Fitting an antibody to a loop of an ArsR family regulator

A loop rich in proline, glycine and charged residues poses a mixed chemical problem. A binder has to cover small nonpolar surfaces while leaving the nearby charges and backbone groups either in water or paired with a partner. Such a loop, with the adjoining helical residues, forms the site on this target, a bacterial ArsR family transcriptional regulator.

Target sequence: MINKRILDINKALSNATRINILKWLKDPEGNFPPHKDLGHFNDGVCGQNIQIKSGLSQPTISHYLSGMHRAGLLISTRHGKWTYFKRNEKVIKEYLNTLHQEL

Starting antibody Fv: VH: QVQLVQSGAEVKKPGASVKVSCKAFGYTFTNRAIHWVRQAPGQGLEWVGWIFPDTGETNYAQKFQGRVTMTRDTSISTAYMELSRLRSDDTAVYYCARDSGRPSRLSIWGQGTMVTVSS VL: DIQMTQSPSSVSASVGDRVTIACRASESISKYLNWYQQRPGKAPQLLIYAASKLHSGVPSRFSGSGSGTDFTLTINSLQPEDFATYYCQQSGRGQKTFGGGTKLEIK

Computed backbone of the complex, before any changes:
């Protein structure tokens, strides 16, 4: 059965940049420079680096990341001033399995 | 195989600049940061900085800020480190190394380039 | 910057001995510590990453442990090829730092 979570994810992914954000976050080391202050990608990529790679404005990317987080696609972690985003693999897997079963 | 091959030894006078190259083989050059690490004779390892070849973004150790410039040419898969206003204590072997990520670690090293600064 | 203090600066040991090398960070770096081996005249080689994970091809006689600020490298049953200098390196911050090194010499 298609539920509200699936529809929310569909809406979040109805944009090429938001799909690309998920694709880029599959390989942070291949798509993003290392962070200057945090020495690892264990908690994902900072929002500023995602904005730079996208080529879109900071307000636009902030809005996109917030919407993707509300849909459950991203996990956010705060370190100091900066918020880091990584893929929520459990949610993404459940979403893909549901689509495979229902469609 | 993944490999980093560096340019040959250099002899320089104090006040000059040196530019060392590091050519990458066997992987997608833009996908991993390249670090530079130096070692003075009889001394330990010293991190100089990194460059991310896809964007050209750099991060330098504070000691080298203002004297080091890291660049790359993605068309020939080559990273460069230039050190200016050389002095005798810059005499060292300079290594490039690839960051493997997840987590950061230097898993592939070039053979090293000896830079000698003699007054 | 995070300072890395390595001890001892040198150690003499015999083939078959067990050796432990210590590395201390001035601030917590969680598990983000690497160990490298450097044989004379050669480039360094990665041994251990994330404090305790062996890099591919590294013999199981090498092991690492620790988290936070205190880390150790242990070499069980030393072999002739293990006489080298060993460096720790923190990767918990964007500014990387190496320890001062530990020279392992044959007794």
């Amino acid at each position: 059965m298609i539920n509200k979570r699936i529809l929310d994810i569909n809406k979040a992914l109805s944009n090429a940049t938001r799909i690309n954000i998920l694709k880029w976050l599959k390989d942070p080391e291949g798509n993003f420079p290392p962070h200057k202050d945090l020495g690892h990608f264990n908690d994902g990529v900072c929002g500023q680096n995602i904005q730079i790679k996208s080529g879109l404005s900071q307000p636009t990317i902030s809005h996109y990341l917030s919407g993707m987080h509300r849909a459950g696609l991203l996990i956010s972690t705060r370190h100091g001033k900066w918020t880091y985003f990584k893929r929520n693999e459990k949610v993404i897997k459940e979403y893909l399995n549901t689509l495979h079963q229902e469609l | 195989q993944v490999q980093l091959v560096q340019s040959g030894a250099e002899v320089k006078k104090p006040g000059a600049s040196v530019k060392v190259s590091c050519k990458a083989f066997g992987y997608t050059f833009t996908n991993r940061a390249i670090h530079w690490v130096r070692q003075a004779p009889g001394q330990g390892l010293e991190w100089v900085g990194w460059i991310f070849p896809d964007t050209g973004e750099t991060n330098y150790a504070q000691k080298f800020q203002g004297r080091v410039t890291m660049t790359r040419d993605t068309s020939i898969s080559t990273a460069y480190m230039e050190l200016s206003r050389l002095r005798s204590d810059d005499t060292a072997v300079y290594y490039c190394a690839r960051d493997s990520g997840r987590p950061s670690r230097l898993s592939i090293w070039g053979q090293g380039t000896m830079v000698t600064v003699s007054s | 910057d995070i300072q890395m203090t390595q001890s001892p600066s040198s150690v003499s040991a015999s083939v078959g001995d067990r050796v432990t090398i210590a590395c201390r960070a001035s601030e917590s770096i969680s598990k983000y510590l690497n160990w490298y081996q450097q044989r004379p005249g050669k480039a360094p080689q990665l041994l251990i990453y994330a404090a305790s994970k062996l890099h591919s091809g590294v013999p199981s006689r090498f092991s690492g442990s620790g988290s936070g600020t205190d880390f150790t490298l242990t070499i069980n049953s030393l072999q002739p090829e293990d006489f080298a200098t060993y460096y720790c390196q923190q990767s918990g911050r964007g500014q990387k730092t190496f320890g001062g090194g530990t020279k392992l010499e044959i007794k």

All structures here are models, and every effect on binding is a computed estimate that no experiment has tested. Antibody residues carry the label VH or VL, and all others belong to the target. Numbering is sequential along each chain and follows no antibody scheme. Each candidate is made from the running best and compared with it.

1. VH p.Phe52Ile changes a CDR-H2 residue whose ring lies against target Asn31, Phe32, Pro33 and Pro34. The candidate ranks far worse, and the starting design remains the running best. No reliable pose emerges, so the new contacts are unknown. A short, branched side chain may be unable to cover this stretch as a flat ring does.

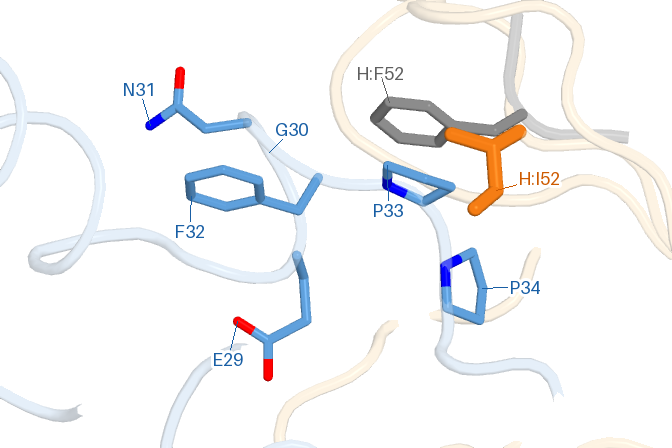
VH p.Phe52Ile is laid onto the earlier pose, with the old side chain in gray, the new one in orange and target Glu29 to Pro34 in blue. These views use one predicted model apiece and draw its polar contacts as dashes; a bond that most other predictions lack is treated as absent in the text.

2. VH p.Phe52Trp puts a larger ring in place of the same phenylalanine, beside target Asn31 to Pro34. It ranks far better and becomes the running best. The indole covers target Gly30 to Pro33, and VH Trp50 and VH Asn59 gain contact with Lys36, although VH Asn31 and VH Arg32 lose contacts, including a salt bridge to Asp27. The broad aromatic face probably suits this shallow surface.

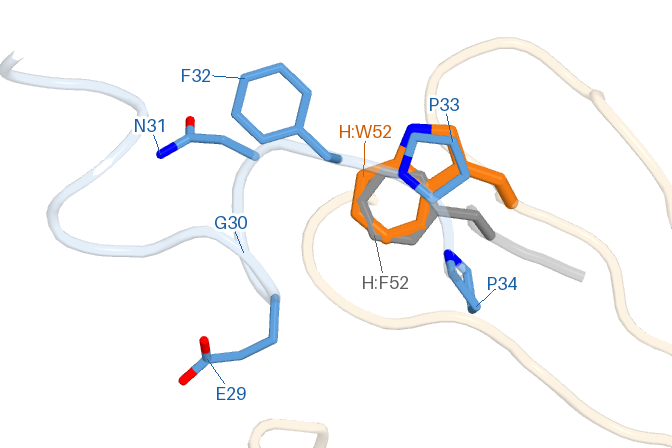
VH p.Phe52Trp is shown with target Glu29 to Pro34.

3. VL p.Lys96Arg exchanges a CDR-L3 lysine that only grazes target Gly39. This candidate ranks better, and the mutation is carried forward. The arginine lightly brushes target Pro34, His35, Leu38 and Gly39, while VH Trp50 loses its contact with Lys36. Its guanidinium group may offer the loop backbone more hydrogen bond donors, though such faint contacts cannot establish that.

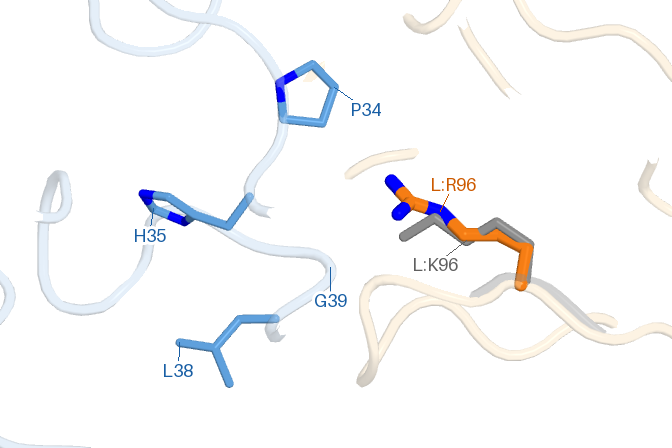
VL p.Lys96Arg appears beside target Pro34, His35, Leu38 and Gly39.

4. VH p.Trp52Phe restores phenylalanine where the indole covers target Gly30 to Pro33. The result ranks far worse, so tryptophan stays. The smaller ring again spans target Asn31 to Pro34, and VL Tyr32 gains a hydrogen bond to Asn42. Reaching Gly30 may matter in this version of the antibody.

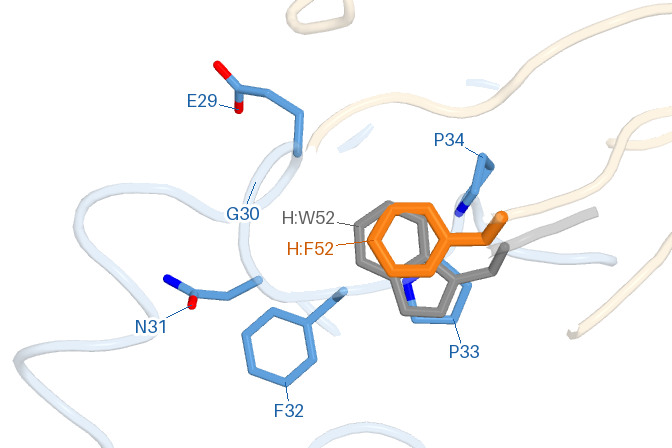
VH p.Trp52Phe is drawn against target Glu29 to Pro34.

5. VH p.Thr58Asn, VL p.Ser91Ile and VL p.Arg93Glu come together. Beforehand, VH Thr58 hydrogen bonds through its backbone to target Lys36, VL Ser91 pairs backbones with Gly39, and VL Arg93 skims Asp37 to Gly39. The combination ranks worse and is dropped. Both hydrogen bonds survive and the isoleucine rests on Gly39, which trades a backbone bond with VL Gly92 for one with VH Ser104. A glutamate near target Asp37 could be repelled, but no single mutation can be blamed.

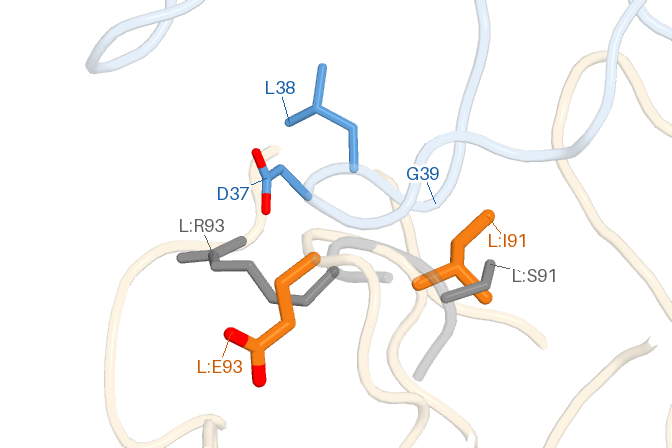
VL p.Ser91Ile and VL p.Arg93Glu are shown with target Asp37, Leu38 and Gly39.

6. VH p.Trp52Met substitutes a flexible chain for the ring over target Gly30 to Pro33. It ranks far worse than the running best. Methionine meets only Pro34, VH Ala33 and VH Trp50 lose proline contacts, and VH Glu57 loses a salt bridge to Lys36. New polar contacts from VH Asn59 and VH Arg102 apparently cannot make up for the missing aromatic surface.

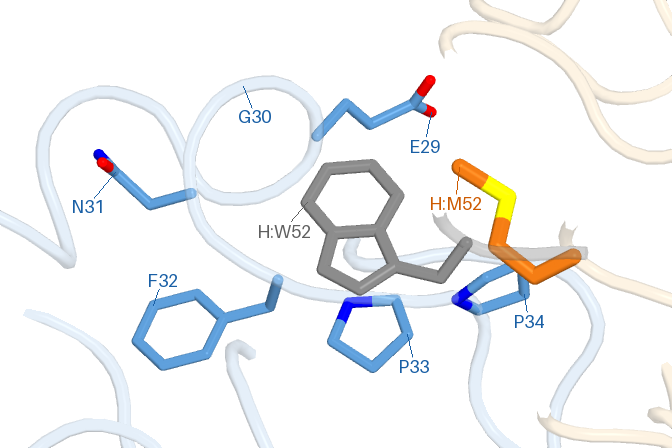
VH p.Trp52Met appears with target Glu29 to Pro34.

7. VH p.Arg32Gln removes a CDR-H1 charge that makes only glancing contact with target Glu29 and Gly30. The candidate ranks far worse and is set aside. It cannot be placed on the target with confidence, and the old contacts do not explain so large a drop. Longer-range attraction to target Asp27 and Glu29 is one possible role for the arginine.

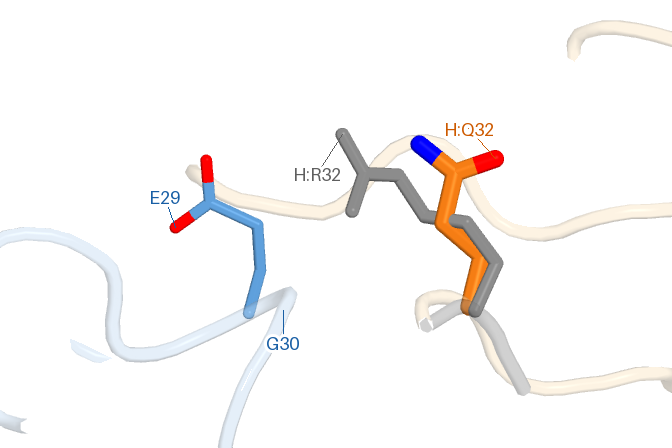
VH p.Arg32Gln is superimposed on the earlier pose beside target Glu29 and Gly30.

8. VH p.Asp99Thr and VH p.Pro103Asp in CDR-H3 accompany VL p.Ser91Asn. VH Asp99 grazes target Pro34, VH Pro103 has no lasting target contact, and VL Ser91 pairs backbones with Gly39. Together they rank far better, and all three enter the running best. VL Asn91 keeps the backbone bond, adds a hydrogen bond to the Gly39 backbone and nestles against that residue. VH Thr99 makes no consistent contact, while VH Asp103 skims target Gly39, His40 and Asn42. Elsewhere, VH Trp52 reaches Pro34, VH Arg32 meets Glu29, and VH Arg102 exchanges its Glu29 salt bridge for a backbone bond with Phe41. VL Gly92 loses its bond to Gly39. An amide is a plausible partner for exposed glycine backbone, but the credit belongs to the set.

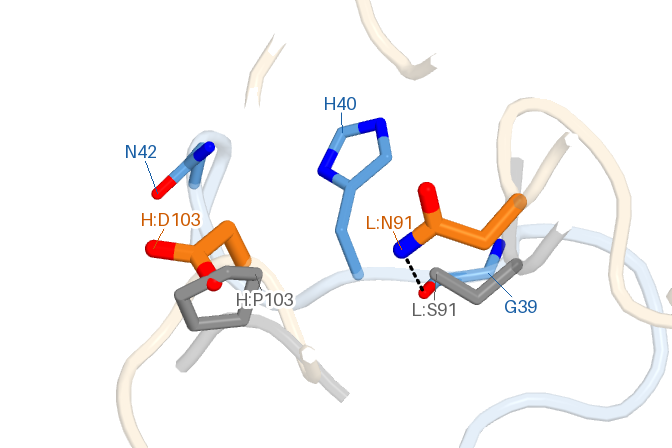
VL p.Ser91Asn and VH p.Pro103Asp are drawn with target Gly39, His40 and Asn42.

9. VH p.Trp52Phe is tried in the new background, where the indole spans target Gly30 to Pro34. This time it ranks about the same, and tryptophan is retained. Phenylalanine covers Asn31 to Pro34, VH Arg32 gains salt bridges to Asp27 and Glu29, and VH Arg102 meets Asn42. These contacts may offset the smaller ring. Comparison with candidate 4 shows that a mutation's predicted cost depends on the surrounding sequence.

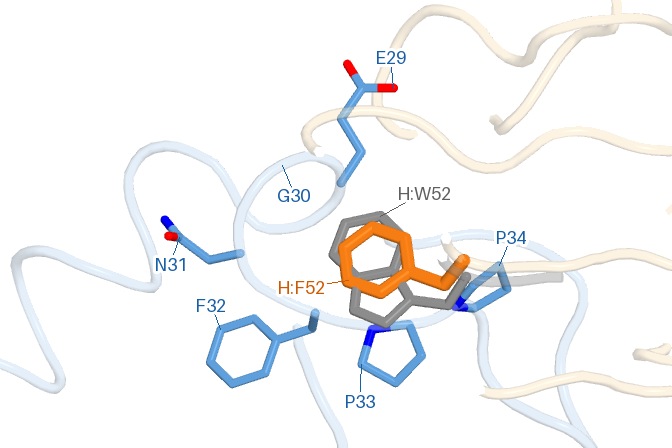
VH p.Trp52Phe is shown beside target Glu29 to Pro34.

10. VH p.Asn31Leu, VH p.Glu57Tyr and VL p.Tyr32Trp alter three loops. VH Asn31 brushes target Glu29 and Gly30, VH Glu57 lies against Pro33 and Lys36, and VL Tyr32 contacts His40 and hydrogen bonds to Asn42. The trio ranks worse and is not kept. Leucine settles on Gly30, and tryptophan contacts both His40 and Asn42, bonding to His40, but the new tyrosine scarcely reaches target Pro33 and Ile52. Despite new polar contacts to Glu29, hydrogen bonds from VL Asn91 to Gly39 and VL Gly94 to Asp37 disappear. Those losses, or the removal of VH Glu57, may be responsible.

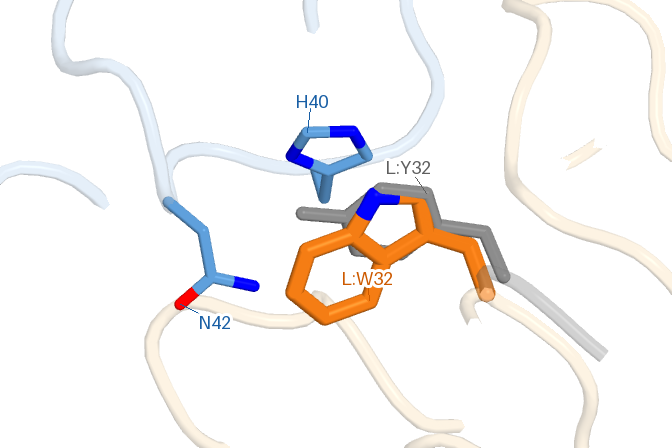
VL p.Tyr32Trp appears with target His40 and Asn42.

11. VL p.Gly94Leu adds a side chain to a CDR-L3 glycine that pairs backbones with target Asp37. The candidate ranks worse, so glycine stays. Leucine keeps that bond and leans on Lys36 and Asp37, and VL Arg93 gains a salt bridge to Asp37. However, packing is lost between VH Trp52 and Pro34, VH Asn59 and Lys36, and VL Asn91 and Gly39. The added bulk probably nudges the target loop away from its other partners.

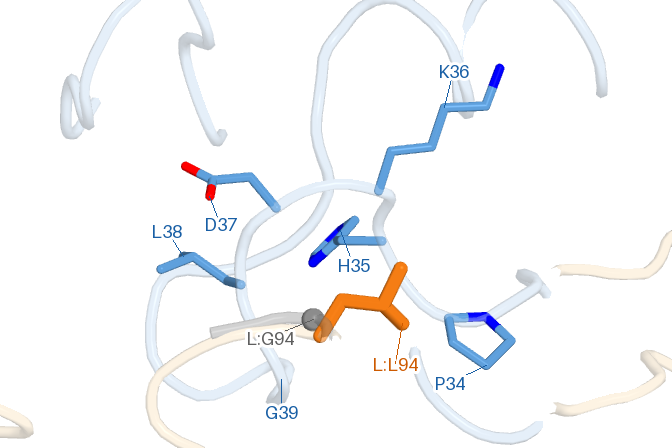
VL p.Gly94Leu is drawn with target Pro34 to Gly39.

12. VH p.Asn31Asp places a charge on a residue in light contact with target Glu29 and Gly30. The ranking is essentially unchanged, and the running best stands. Aspartate makes the same faint contacts, while VH Arg32 gains a salt bridge to Asp27. This peripheral position seems to accept either of these similarly shaped side chains.

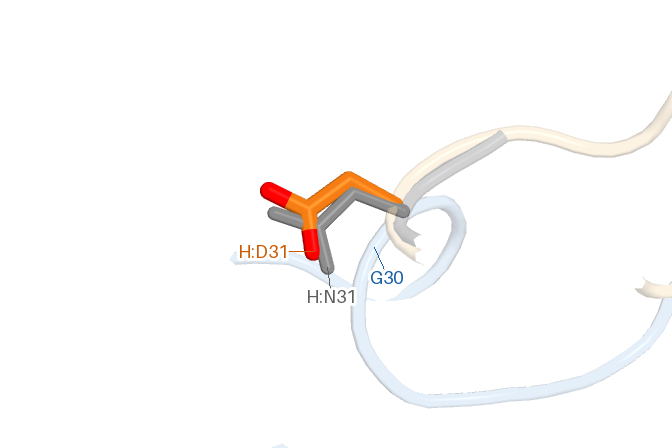
VH p.Asn31Asp is shown near target Gly30.

13. VH p.Trp50Met replaces the CDR-H2 indole that rests on target Pro33 and Pro34. It ranks far worse and is discarded. Modeling yields no dependable pose to inspect. Proline rings often stack well on aromatic faces, and methionine probably cannot supply an equivalent platform.

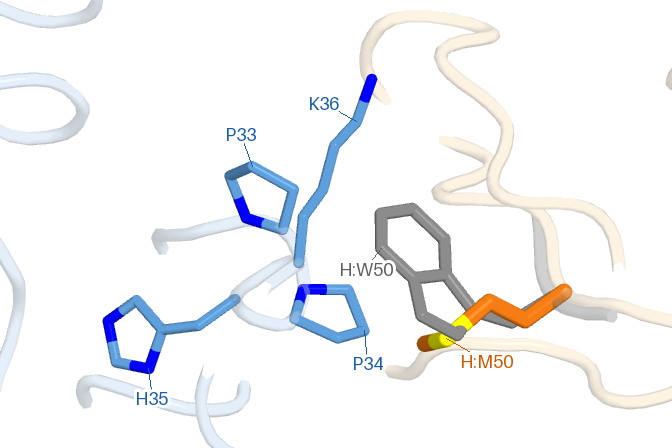
VH p.Trp50Met is laid onto the earlier pose with target Pro33 to Lys36.

14. VH p.Glu57Gly, VH p.Asp103Glu and VL p.Gly94Gln are combined. VH Glu57 contacts target Pro33 and Lys36, VH Asp103 skims Gly39, His40 and Asn42, and VL Gly94 bonds to the Asp37 backbone. This set ranks worse, leaving the running best in place. Glutamine keeps that bond, presses on Lys36 and Asp37, and hydrogen bonds to the His35 and Leu38 backbone. VH Glu103 remains marginal, VH Gly57 has no stable contact, and VH Asn59 and VL Arg96 lose packing. The new bonds may not repay the lost packing, although the three effects cannot be separated.

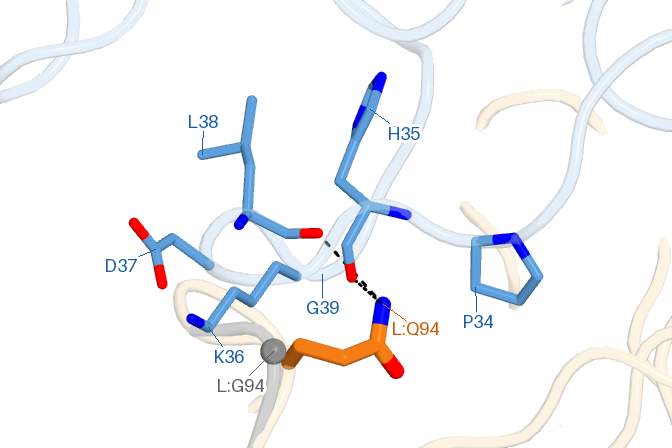
VL p.Gly94Gln appears beside target Pro34 to Gly39.

15. VH p.Arg102Ser shortens a CDR-H3 residue that hydrogen bonds to the target Lys26 backbone, lies against Pro28 and Phe41, and pairs backbones with Phe41. The candidate ranks roughly level with the running best, which keeps arginine. Serine preserves the Phe41 contacts and adds hydrogen bonds to Asn42, while VH Arg32 and VH Gly101 gain polar contacts with Glu29. One network appears to substitute for another.

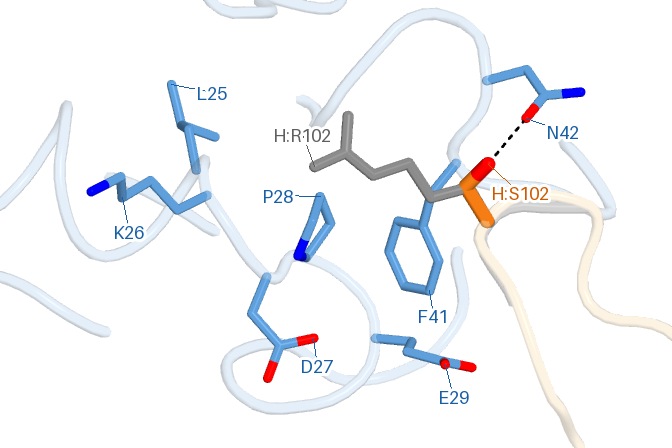
VH p.Arg102Ser is shown with target Leu25 to Glu29, Phe41 and Asn42.

16. VH p.Ser104Lys lengthens a residue that just reaches target Gly39, His40 and Phe41. It ranks far worse, and serine remains. Lysine presses against all three, but VH Trp52 loses contact with target Asn31 and VL Arg96 loses its packing against Gly39. A long cation may crowd this spot or shed water without finding an acidic partner.

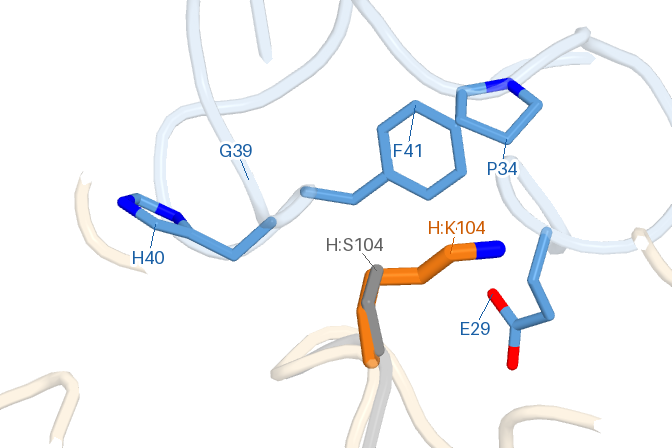
VH p.Ser104Lys is drawn with target Glu29, Pro34, Gly39, His40 and Phe41.

17. VH p.Trp52Leu puts an aliphatic side chain where the indole spans target Gly30 to Pro34. The result ranks far worse and is not carried forward. Leucine reaches only the two prolines, and VH Ala33, VH Glu57 and VH Asn59 also lose contacts. As with isoleucine and methionine, hydrophobicity without a flat ring seems insufficient.

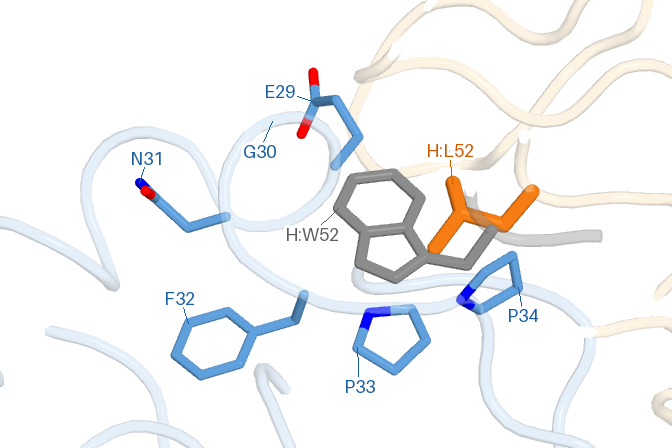
VH p.Trp52Leu appears against target Glu29 to Pro34.

The overall best is candidate 8, which ranks far better than the start and has a confidently predicted interface. It carries VH p.Phe52Trp, VH p.Asp99Thr, VH p.Pro103Asp, VL p.Ser91Asn and VL p.Lys96Arg.

Final sequence: VH: QVQLVQSGAEVKKPGASVKVSCKAFGYTFTNRAIHWVRQAPGQGLEWVGWIWPDTGETNYAQKFQGRVTMTRDTSISTAYMELSRLRSDDTAVYYCARTSGRDSRLSIWGQGTMVTVSS VL: DIQMTQSPSSVSASVGDRVTIACRASESISKYLNWYQQRPGKAPQLLIYAASKLHSGVPSRFSGSGSGTDFTLTINSLQPEDFATYYCQQNGRGQRTFGGGTKLEIK

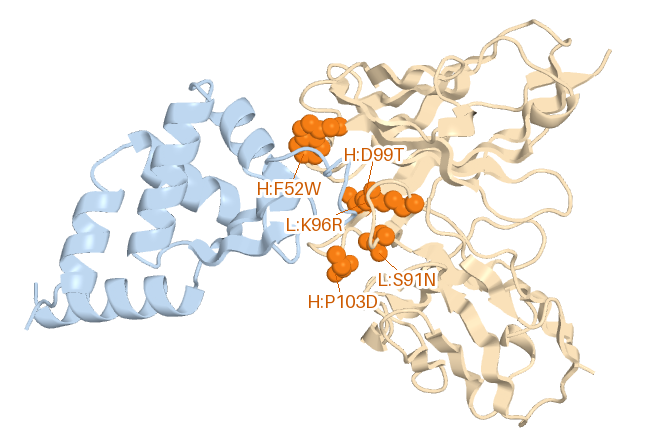
The whole final complex shows the target in pale blue and the antibody in pale orange, with side chains that differ from the start as orange spheres.

The predictions favor, above all, an aromatic platform for target Gly30 to Pro34. That means tryptophan at VH 50 and a ring at VH 52, where tryptophan is the more dependable choice and phenylalanine matches it in only one background. VH Ala33, VH Glu57 and VH Asn59 complete the modeled contacts around the prolines and Lys36, and arginine is favored over glutamine at VH 32, near target Glu29.

Along target Asp37 to Asn42, the predictions favor hydrogen bonding without crowding. In the final model, VL Asn91 and VL Arg96 bond to the Gly39 backbone, though only the arginine's benefit is tested alone. VL Gly94 pairs with Asp37, VL Tyr32 bonds to Asn42, and VH 102 holds the Phe41 backbone as either arginine or serine.

The changes to avoid are nonaromatic replacements at VH 50 and VH 52, loss of the charge at VH 32, and bulky side chains at VL 94 and VH 104. At those last two positions, extra local contacts come with lost packing elsewhere, and the predictions favor keeping the residues small.